# Side-chain replacements in a minibinder for a head decoration protein

Our target was the head decoration protein from Clostridia.

Target sequence: MIQETFVYENIFAGNVMPVVTETGTVAEKQEIQQFAIVELDANGFVVAPAGEEIDVNKAYAIAAEAVTTKAEETKKIVLYMTGEFNENKIVAPEGKTVSDYKVALRKLGIFLKPTV

Starting binder sequence: GYTVTINELSDDGDLVELPGTIDATVDGDTVSGTITYTDLDDEDVLVTFTLPKDDADSNKIHPNKVGDRRVFFQFRRVQ

Here is the predicted structure of the unmutated complex.
């Protein structure tokens, strides 16, 4: 019997809007942090937002878990599609803040709130 | 008491419900106890947990990744 300890992440900030999950496929050469804002590339693969001009309106979901992929490798990932989340736990890409994403995420049904 | 729905992410990208049980104790605003489940590789796992009672709610799906297991817990309070 394997023994583990559940690590409470304090990611949720409400209980009115149900959390909905979906799986996605992470593109090659990605490092997705847990609770990071992610995008879809042109082929429908999950990617971390990157580049000189990140468009916050390309936000797709919140990664429920950390996933790293090598060259020529893809991996599955669980994504939070909707819900009420603790804004202090969300990971924004370099060059952006979580606040920059608030309106775009709300339009997806992803609500960022401070913890109570 | 409490029930728990336990899902593991399969290699095919499906969340698969696993057989398991929960033994929970409420102490004030905290719920703690153990979850026992069998993963997709037929390994038996014992998980010790503690979380706020307000987060032990069926509207929340908690990630639990340890090693190569990618498991998610959804708690539900029942009478």
């Amino acid at each position: 019997m394997i023994q583990e300890t559940f690590v409470y992440e304090n990611i949720f900030a409400g209980n009115v809007m149900p959390v909905v999950t979906e799986t996605g496929t992470v593109a090659e050469k990605q490092e997705i942090q847990q609770f990071a804002i992610v995008e879809l590339d042109a082929n429908g693969f999950v990617v971390a937002p990157a580049g000189e001009e990140i468009d916050v309106n390309k936000a797709y979901a919140i990664a429920a878990e950390a996933v790293t992929t090598k060259a020529e490798e893809t991996k599955k990932i669980v994504l939070y599609m909707t819900g009420e989340f603790n804004e202090n736990k969300i990971v924004a890409p370099e060059g952006k803040t979580v606040s920059d994403y608030k309106v775009a995420l709300r339009k997806l049904g992803i609500f960022l709130k401070p913890t109570v | 008491g409490y029930t728990v729905t336990i899902n593991e992410l399969s290699d095919d990208g499906d969340l698969v419900e696993l057989p398991g049980t929960i033994d929970a104790t409420v102490d004030g605003d905290t719920v703690s106890g153990t979850i026992t489940y069998t993963d997709l590789d037929d390994e038996d796992v014992l998980v010790t947990f503690t979380l706020p009672k307000d987060d032990a709610d069926s509207n929340k799906i908690h990630p639990n990744k340890v090693g190569d297991r990618r498991v998610f817990f959804q708690f539900r309070r029942v009478q």

Every structure and every effect on binding described here came from computation, not experiment.

## Trial 1: Gly13→Asn

Gly13→Asn, in the binder's second strand, likely made it a looser binder than its parent, the starting design. The glycine backbone had hydrogen-bonded to target Thr23. Asparagine instead bonded to the backbone of target Thr74 and touched Lys75 and Lys76, while binder Leu9 lost target Lys76, Ile77 and Val78. Adding a side chain may have displaced this edge of the interface.

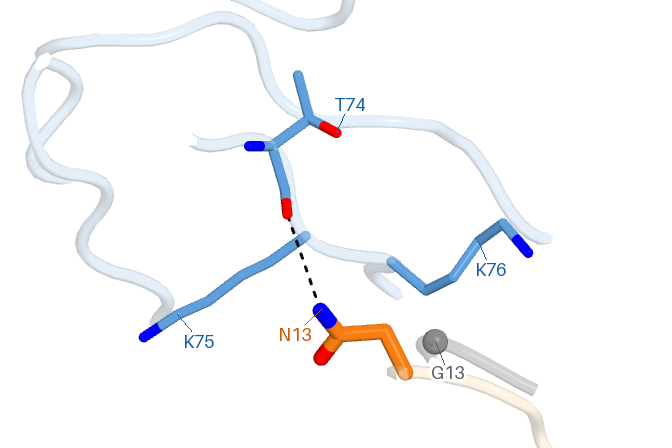
Gly13→Asn near target Thr74, Lys75 and Lys76, with the parent laid onto the new pose (old side chain gray, new orange, target residues blue). Each close-up shows one of several predicted models, with close polar atoms joined by dashes; only those that persist from model to model count as bonds in the text.

## Trial 2: Phe73→Asn

Here Phe73→Asn, in strand 7, lowered predicted binding. The phenylalanine had rested against target Phe6, which asparagine hardly reached, and binder Arg69 lost its salt bridge to target Glu4. A small polar amide was probably a poor partner for that aromatic ring.

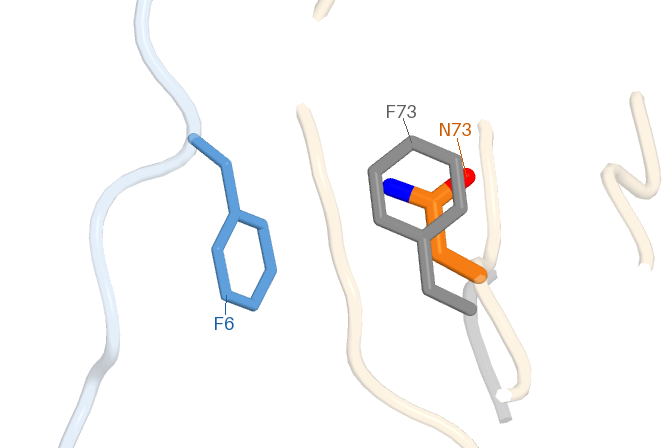
Phe73→Asn beside target Phe6.

## Trial 3: Pro63→Trp and Arg70→Trp

Pro63→Trp with Arg70→Trp, in strands 6 and 7, was a large predicted loss for binding. The proline had touched target Phe35, while the arginine had bonded to target Glu65 and the Lys76 backbone. The variant could not be placed reliably, so we had no new contacts to interpret and could blame neither replacement alone.

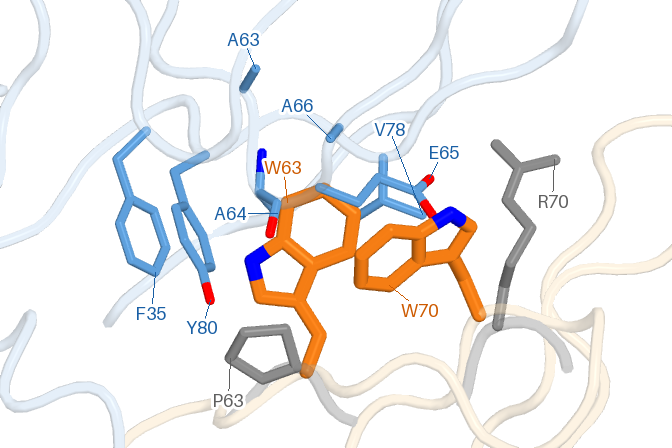
Pro63→Trp and Arg70→Trp laid onto the parent's pose, near target Phe35, Glu65, Val78 and Tyr80.

## Trial 4: His62→Phe and Phe75→Trp

The takeaway for His62→Phe with Phe75→Trp, in strands 6 and 7, was that predicted binding improved. Phe62 kept the histidine's contacts with target Phe6, Tyr8 and Phe12, and Trp75 reached target Phe6, where its predecessor had made no lasting contact. More nonpolar surface plausibly suited this aromatic patch, though we could not divide the credit. Both replacements entered the parent.

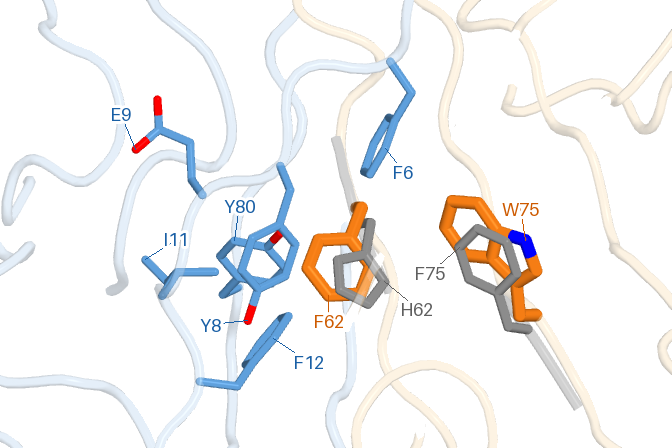
His62→Phe and Phe75→Trp among target Phe6, Tyr8, Ile11 and Phe12.

## Trial 5: Tyr37→Phe

Next came Tyr37→Phe, in strand 4, and the predicted call was reduced binding. Tyrosine had only grazed target Glu4, and without the hydroxyl no consistent contact remained. Binder Leu9, Val45 and Leu46 also lost contacts, so the effect may have been indirect.

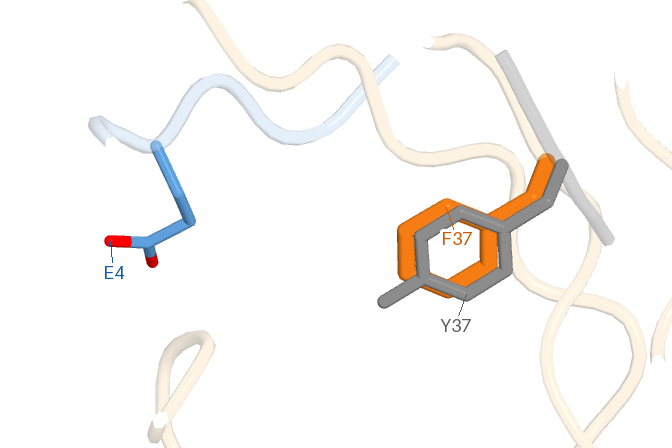
Tyr37→Phe near target Glu4.

## Trial 6: Arg70→Val

Arg70→Val was predicted to make the design bind far worse. Valine still touched target Glu65, but offered neither arginine's salt bridge to it nor the hydrogen bond to the target's Lys76 backbone. Binder Arg69 also lost its bridge to target Glu4. A short, uncharged side chain seemed ill suited to this polar site.

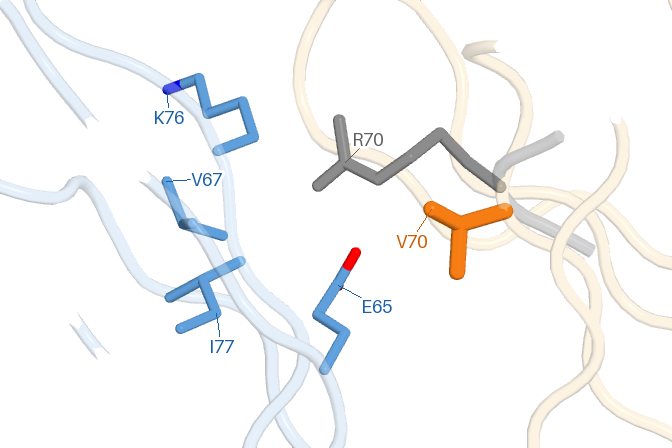
Arg70→Val with target Glu65, Val67, Lys76 and Ile77.

## Trial 7: Arg70→Lys

Arg70→Lys likely left the binder looser than the parent. Lysine preserved the salt bridge to target Glu65, but its hydrogen bond went to the backbone of target Ala66 instead of Lys76. Notice that it cost less than valine. Charge apparently did part of the job, and arginine's longer, forked end may have done the rest.

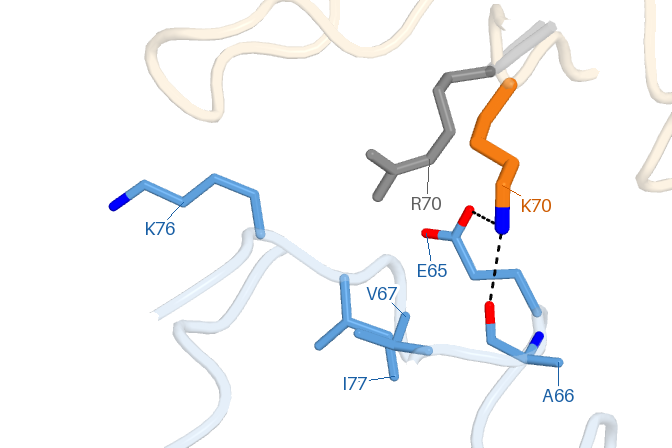
Arg70→Lys with target Glu65, Ala66 and Lys76.

## Trial 8: Lys60→His

Here Lys60→His, in a binder loop, raised predicted binding. Histidine retained the contact with target Phe12 and the hydrogen bond to the Gly14 backbone, but gave up target Asn15 and Val19. Binder Asp55 settled against target Tyr8 again. Perhaps a compact ring fitted better here, although the contacts offered no clear explanation. This design became the parent.

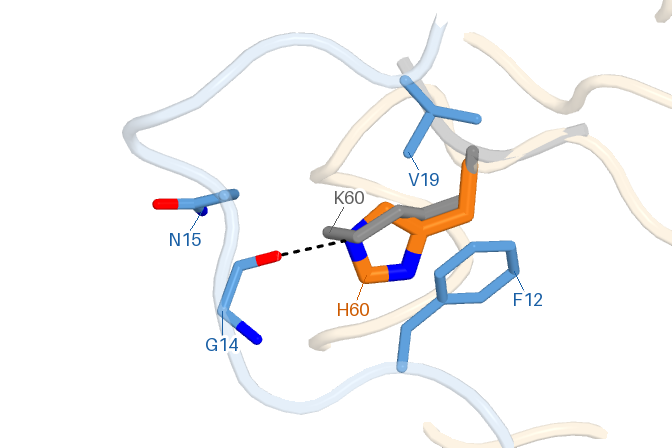
Lys60→His beside target Phe12, Gly14, Asn15 and Val19.

## Trial 9: Val45→Met and Asp55→Glu

Val45→Met in strand 5, with Asp55→Glu in the helix, was a loss for modelled binding. Methionine added target Glu4 to valine's contact with Ile2, and glutamate kept aspartate's hydrogen bond to target Tyr8. However, binder Ser58 lost its bond to target Asn15. The longer acid may have nudged the helix, but neither replacement was tested alone.

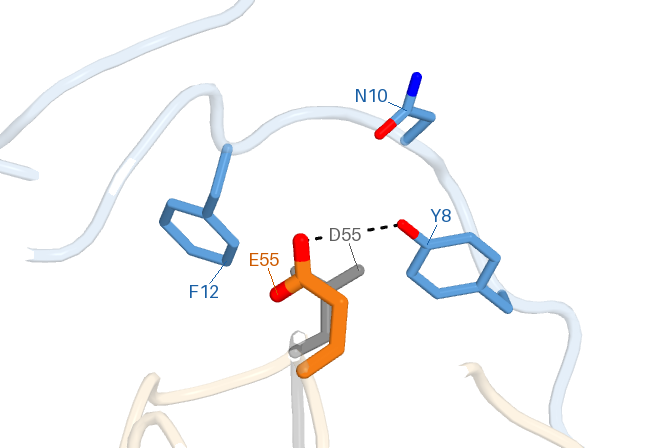
Asp55→Glu near target Tyr8, Asn10 and Phe12.

## Trial 10: Thr50→Glu

For Thr50→Glu, in strand 5, the takeaway was that predicted binding deteriorated sharply. Both side chains merely brushed target Phe6 and Tyr8, and nothing changed elsewhere, so the contacts did not explain the drop.

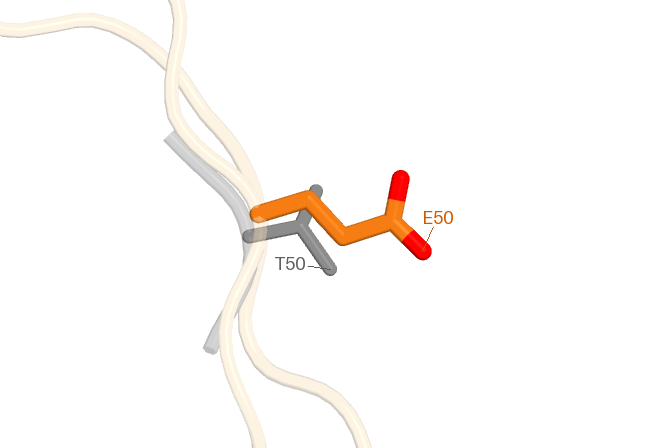
Thr50→Glu, with no target residue close enough to draw.

## Trial 11: Val45→Trp

Then came Val45→Trp, and the prediction was enhanced binding. Valine had touched target Ile2; tryptophan spanned both Ile2 and Glu4, although binder Glu43 lost its contact with that isoleucine. The broad ring may have covered the target's strand more fully than smaller side chains could. Trp45 was carried forward in the new parent.

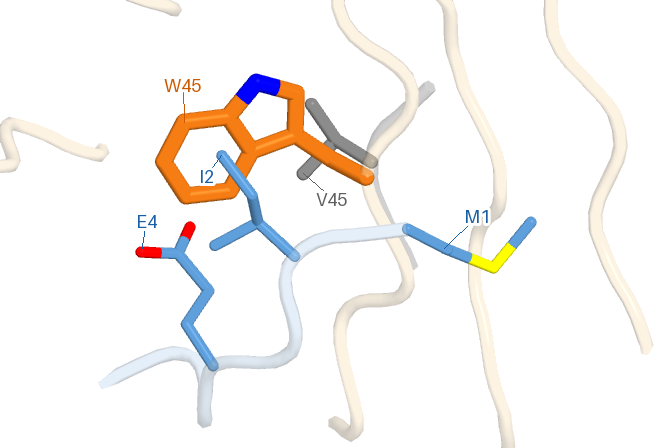
Val45→Trp alongside target Met1, Ile2 and Glu4.

## Trial 12: Asp44→Pro and Pro52→Ala

Asp44→Pro with Pro52→Ala, both in strand 5, made the design bind much worse in the model. Pro44 kept the contact with target Met1 and the backbone bond to Ile2. Ala52 traded proline's packing against target Tyr8 for a backbone hydrogen bond. Farther away, binder Leu9 and Leu15 lost target Val78. Prolines restrict a backbone, so either replacement might have altered the strand's shape.

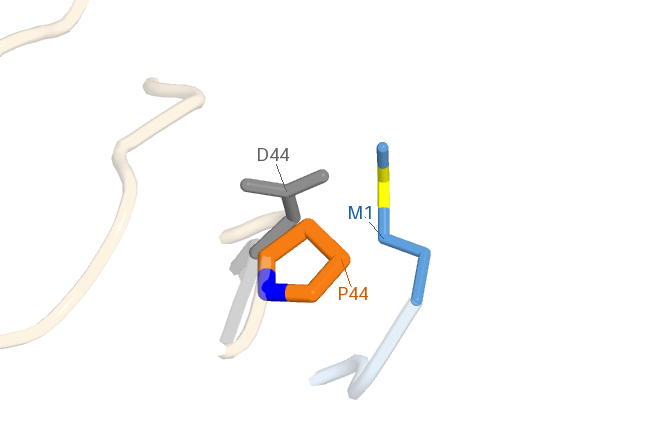
Asp44→Pro beside target Met1.

## Trial 13: Trp45→Val and Ile61→Leu

Trp45→Val with the loop replacement Ile61→Leu likely gave a far looser binder than the parent. Valine still reached target Ile2 and Glu4. Leucine kept target Thr21 and the backbone bond to Tyr80, but lost Val19, and binder Ser58 let go of target Asn15. Undoing the tryptophan probably cost something, and leucine's different branching may have added to it.

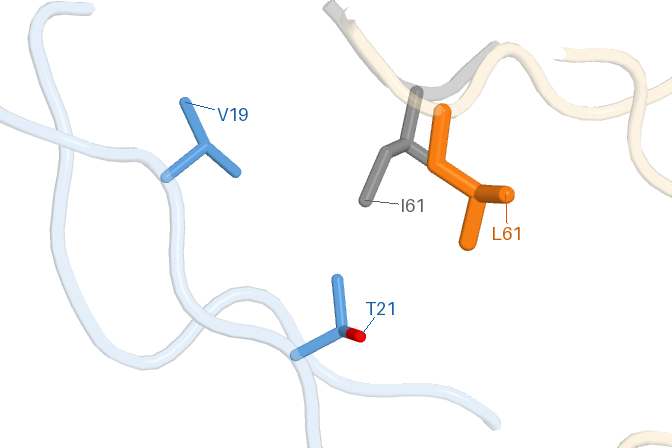
Ile61→Leu near target Val19 and Thr21.

## Trial 14: Thr50→Glu

Here Thr50→Glu, now on the parent carrying Trp45, again lowered predicted binding greatly. Threonine had skimmed target Tyr8, and glutamate only skimmed Phe6 and Tyr8. This time binder Leu15, Ser58 and Ile61 lost interactions with target Val78, Asn15 and Val19, respectively. The earlier drop came without those losses, so the cause remained unclear.

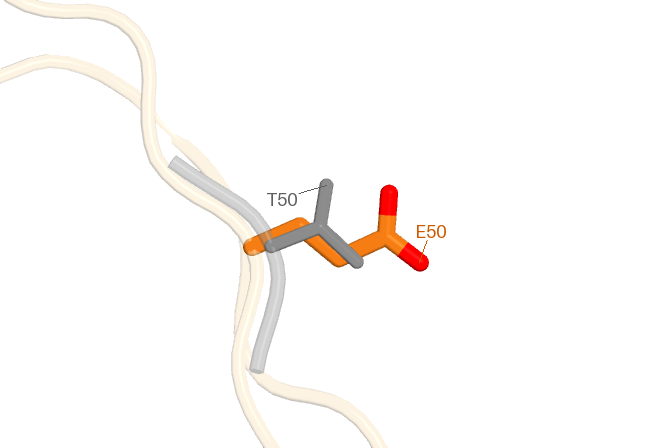
Thr50→Glu, with no target residue within drawing distance.

## Trial 15: Asp55→Ser

Asp55→Ser was a large loss for computed binding. Like aspartate, serine touched and hydrogen-bonded to target Tyr8, yet binder Leu15, Ser58 and Ile61 lost the same interactions as in the previous trial. That bond alone was apparently insufficient; aspartate's charge and length may have helped position the helix and the adjoining loop.

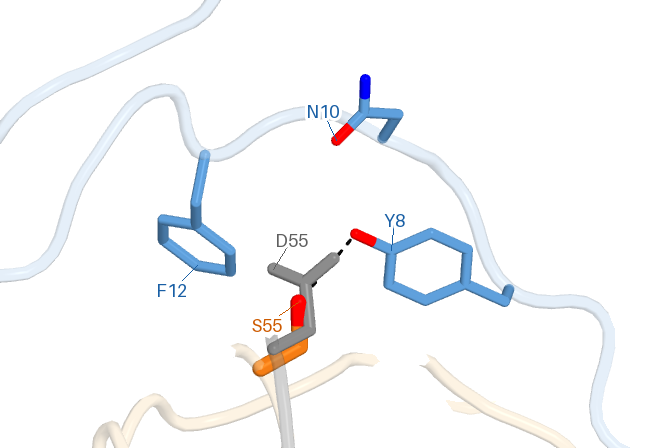
Asp55→Ser near target Tyr8, Asn10 and Phe12.

## Trial 16: Phe49→Gln

The message from Phe49→Gln, in strand 5, was that predicted binding deteriorated severely. Phenylalanine had lain against target Phe6, but the variant gave no trustworthy arrangement of the complex. As at binder position 73, exchanging a ring for an amide probably removed useful nonpolar packing.

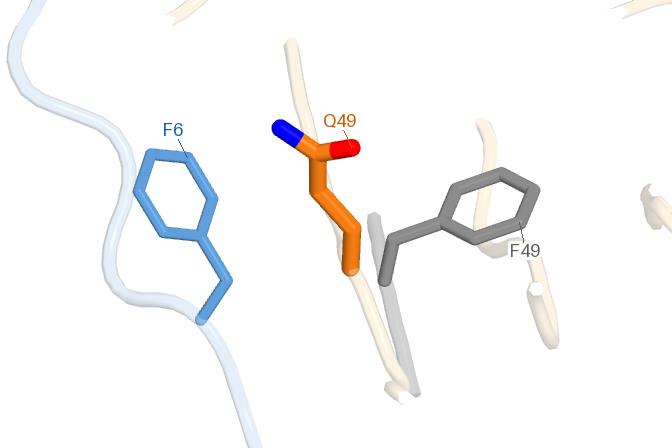
Phe49→Gln with target Phe6.

## Trial 17: Gly13→Arg

With Gly13→Arg, the predicted call was reduced binding. The backbone bond to target Thr23 disappeared, and arginine scarcely reached target Lys76. New contacts from binder Asp11 and Asp14 did not compensate. Recall that asparagine lost the same bond, which suggested that this spot favored having no side chain.

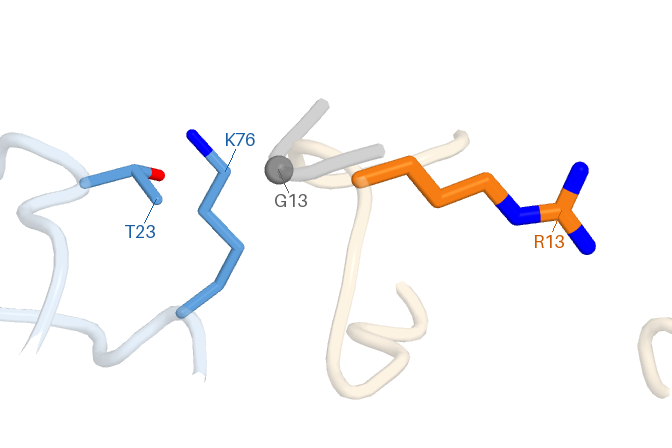
Gly13→Arg near target Thr23 and Lys76.

## Trial 18: Leu51→Val

Leu51→Val, in strand 5, was predicted to make the design bind much worse. Leucine had leaned against target Tyr8, whereas valine met Phe6 instead, and binder Ile61 lost target Val19. The shorter side chain probably lacked the reach to cover the tyrosine.

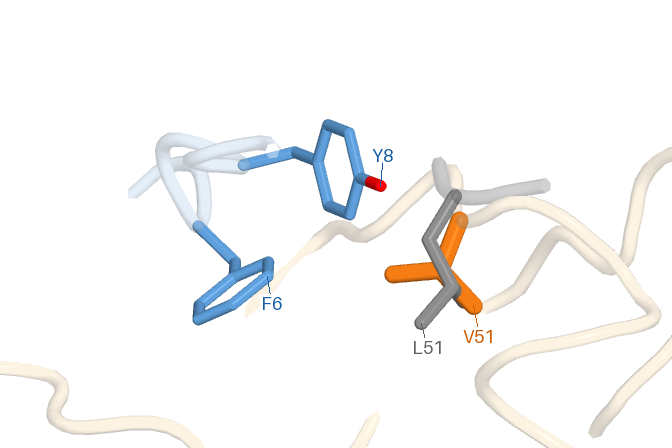
Leu51→Val beside target Phe6 and Tyr8.

## Trial 19: Asp55→Lys

Asp55→Lys likely made the binder far looser than the parent. Lysine lay against target Tyr8 and Phe12 but lacked aspartate's hydrogen bond to Tyr8, and binder Leu15, Ser58 and Ile61 again lost interactions. Together with the serine and glutamate variants, this pointed toward a preference for a short acid.

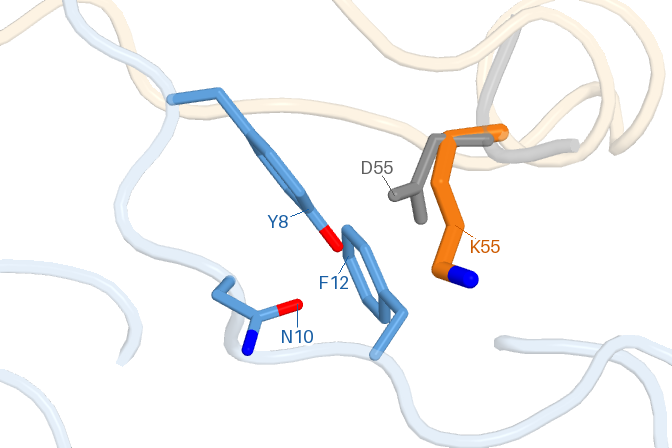
Asp55→Lys near target Tyr8, Asn10 and Phe12.

## What the predictions favored

The best design came from trial 11 and carried Val45→Trp, Lys60→His, His62→Phe and Phe75→Trp. It was predicted to bind far better than the start, with a confidently modelled interface.

Final binder sequence: GYTVTINELSDDGDLVELPGTIDATVDGDTVSGTITYTDLDDEDWLVTFTLPKDDADSNHIFPNKVGDRRVFFQWRRVQ

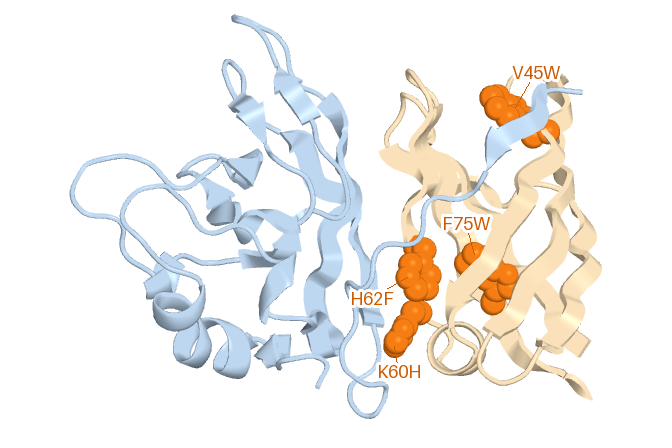
The final complex, with the target pale blue, the binder pale orange and side chains differing from the start as orange spheres.

So what did this target want? The predictions favored a binder strand pairing its backbone, through positions 44, 46 and 48, with target Ile2, Glu4 and Phe6, and a broad ring at binder position 45. They favored nonpolar cover for the target's aromatic patch: binder Phe49, Phe73 and Trp75 against target Phe6, binder Leu51 against target Tyr8, and binder Phe62 across both and target Phe12.

Around that patch, the preferred binder had a short acid at 55 facing target Tyr8, histidine at 60 beside target Phe12, arginine at 70 for target Glu65 and the Lys76 backbone, and glycine at 13 beside target Thr23.

The predictions argued against putting amides in place of the rings at binder positions 49 and 73, shortening Leu51, or removing the charges at 55 and 70. They also disfavored Tyr37→Phe and especially Thr50→Glu, a reminder that a binder residue with little target contact was not necessarily free to change.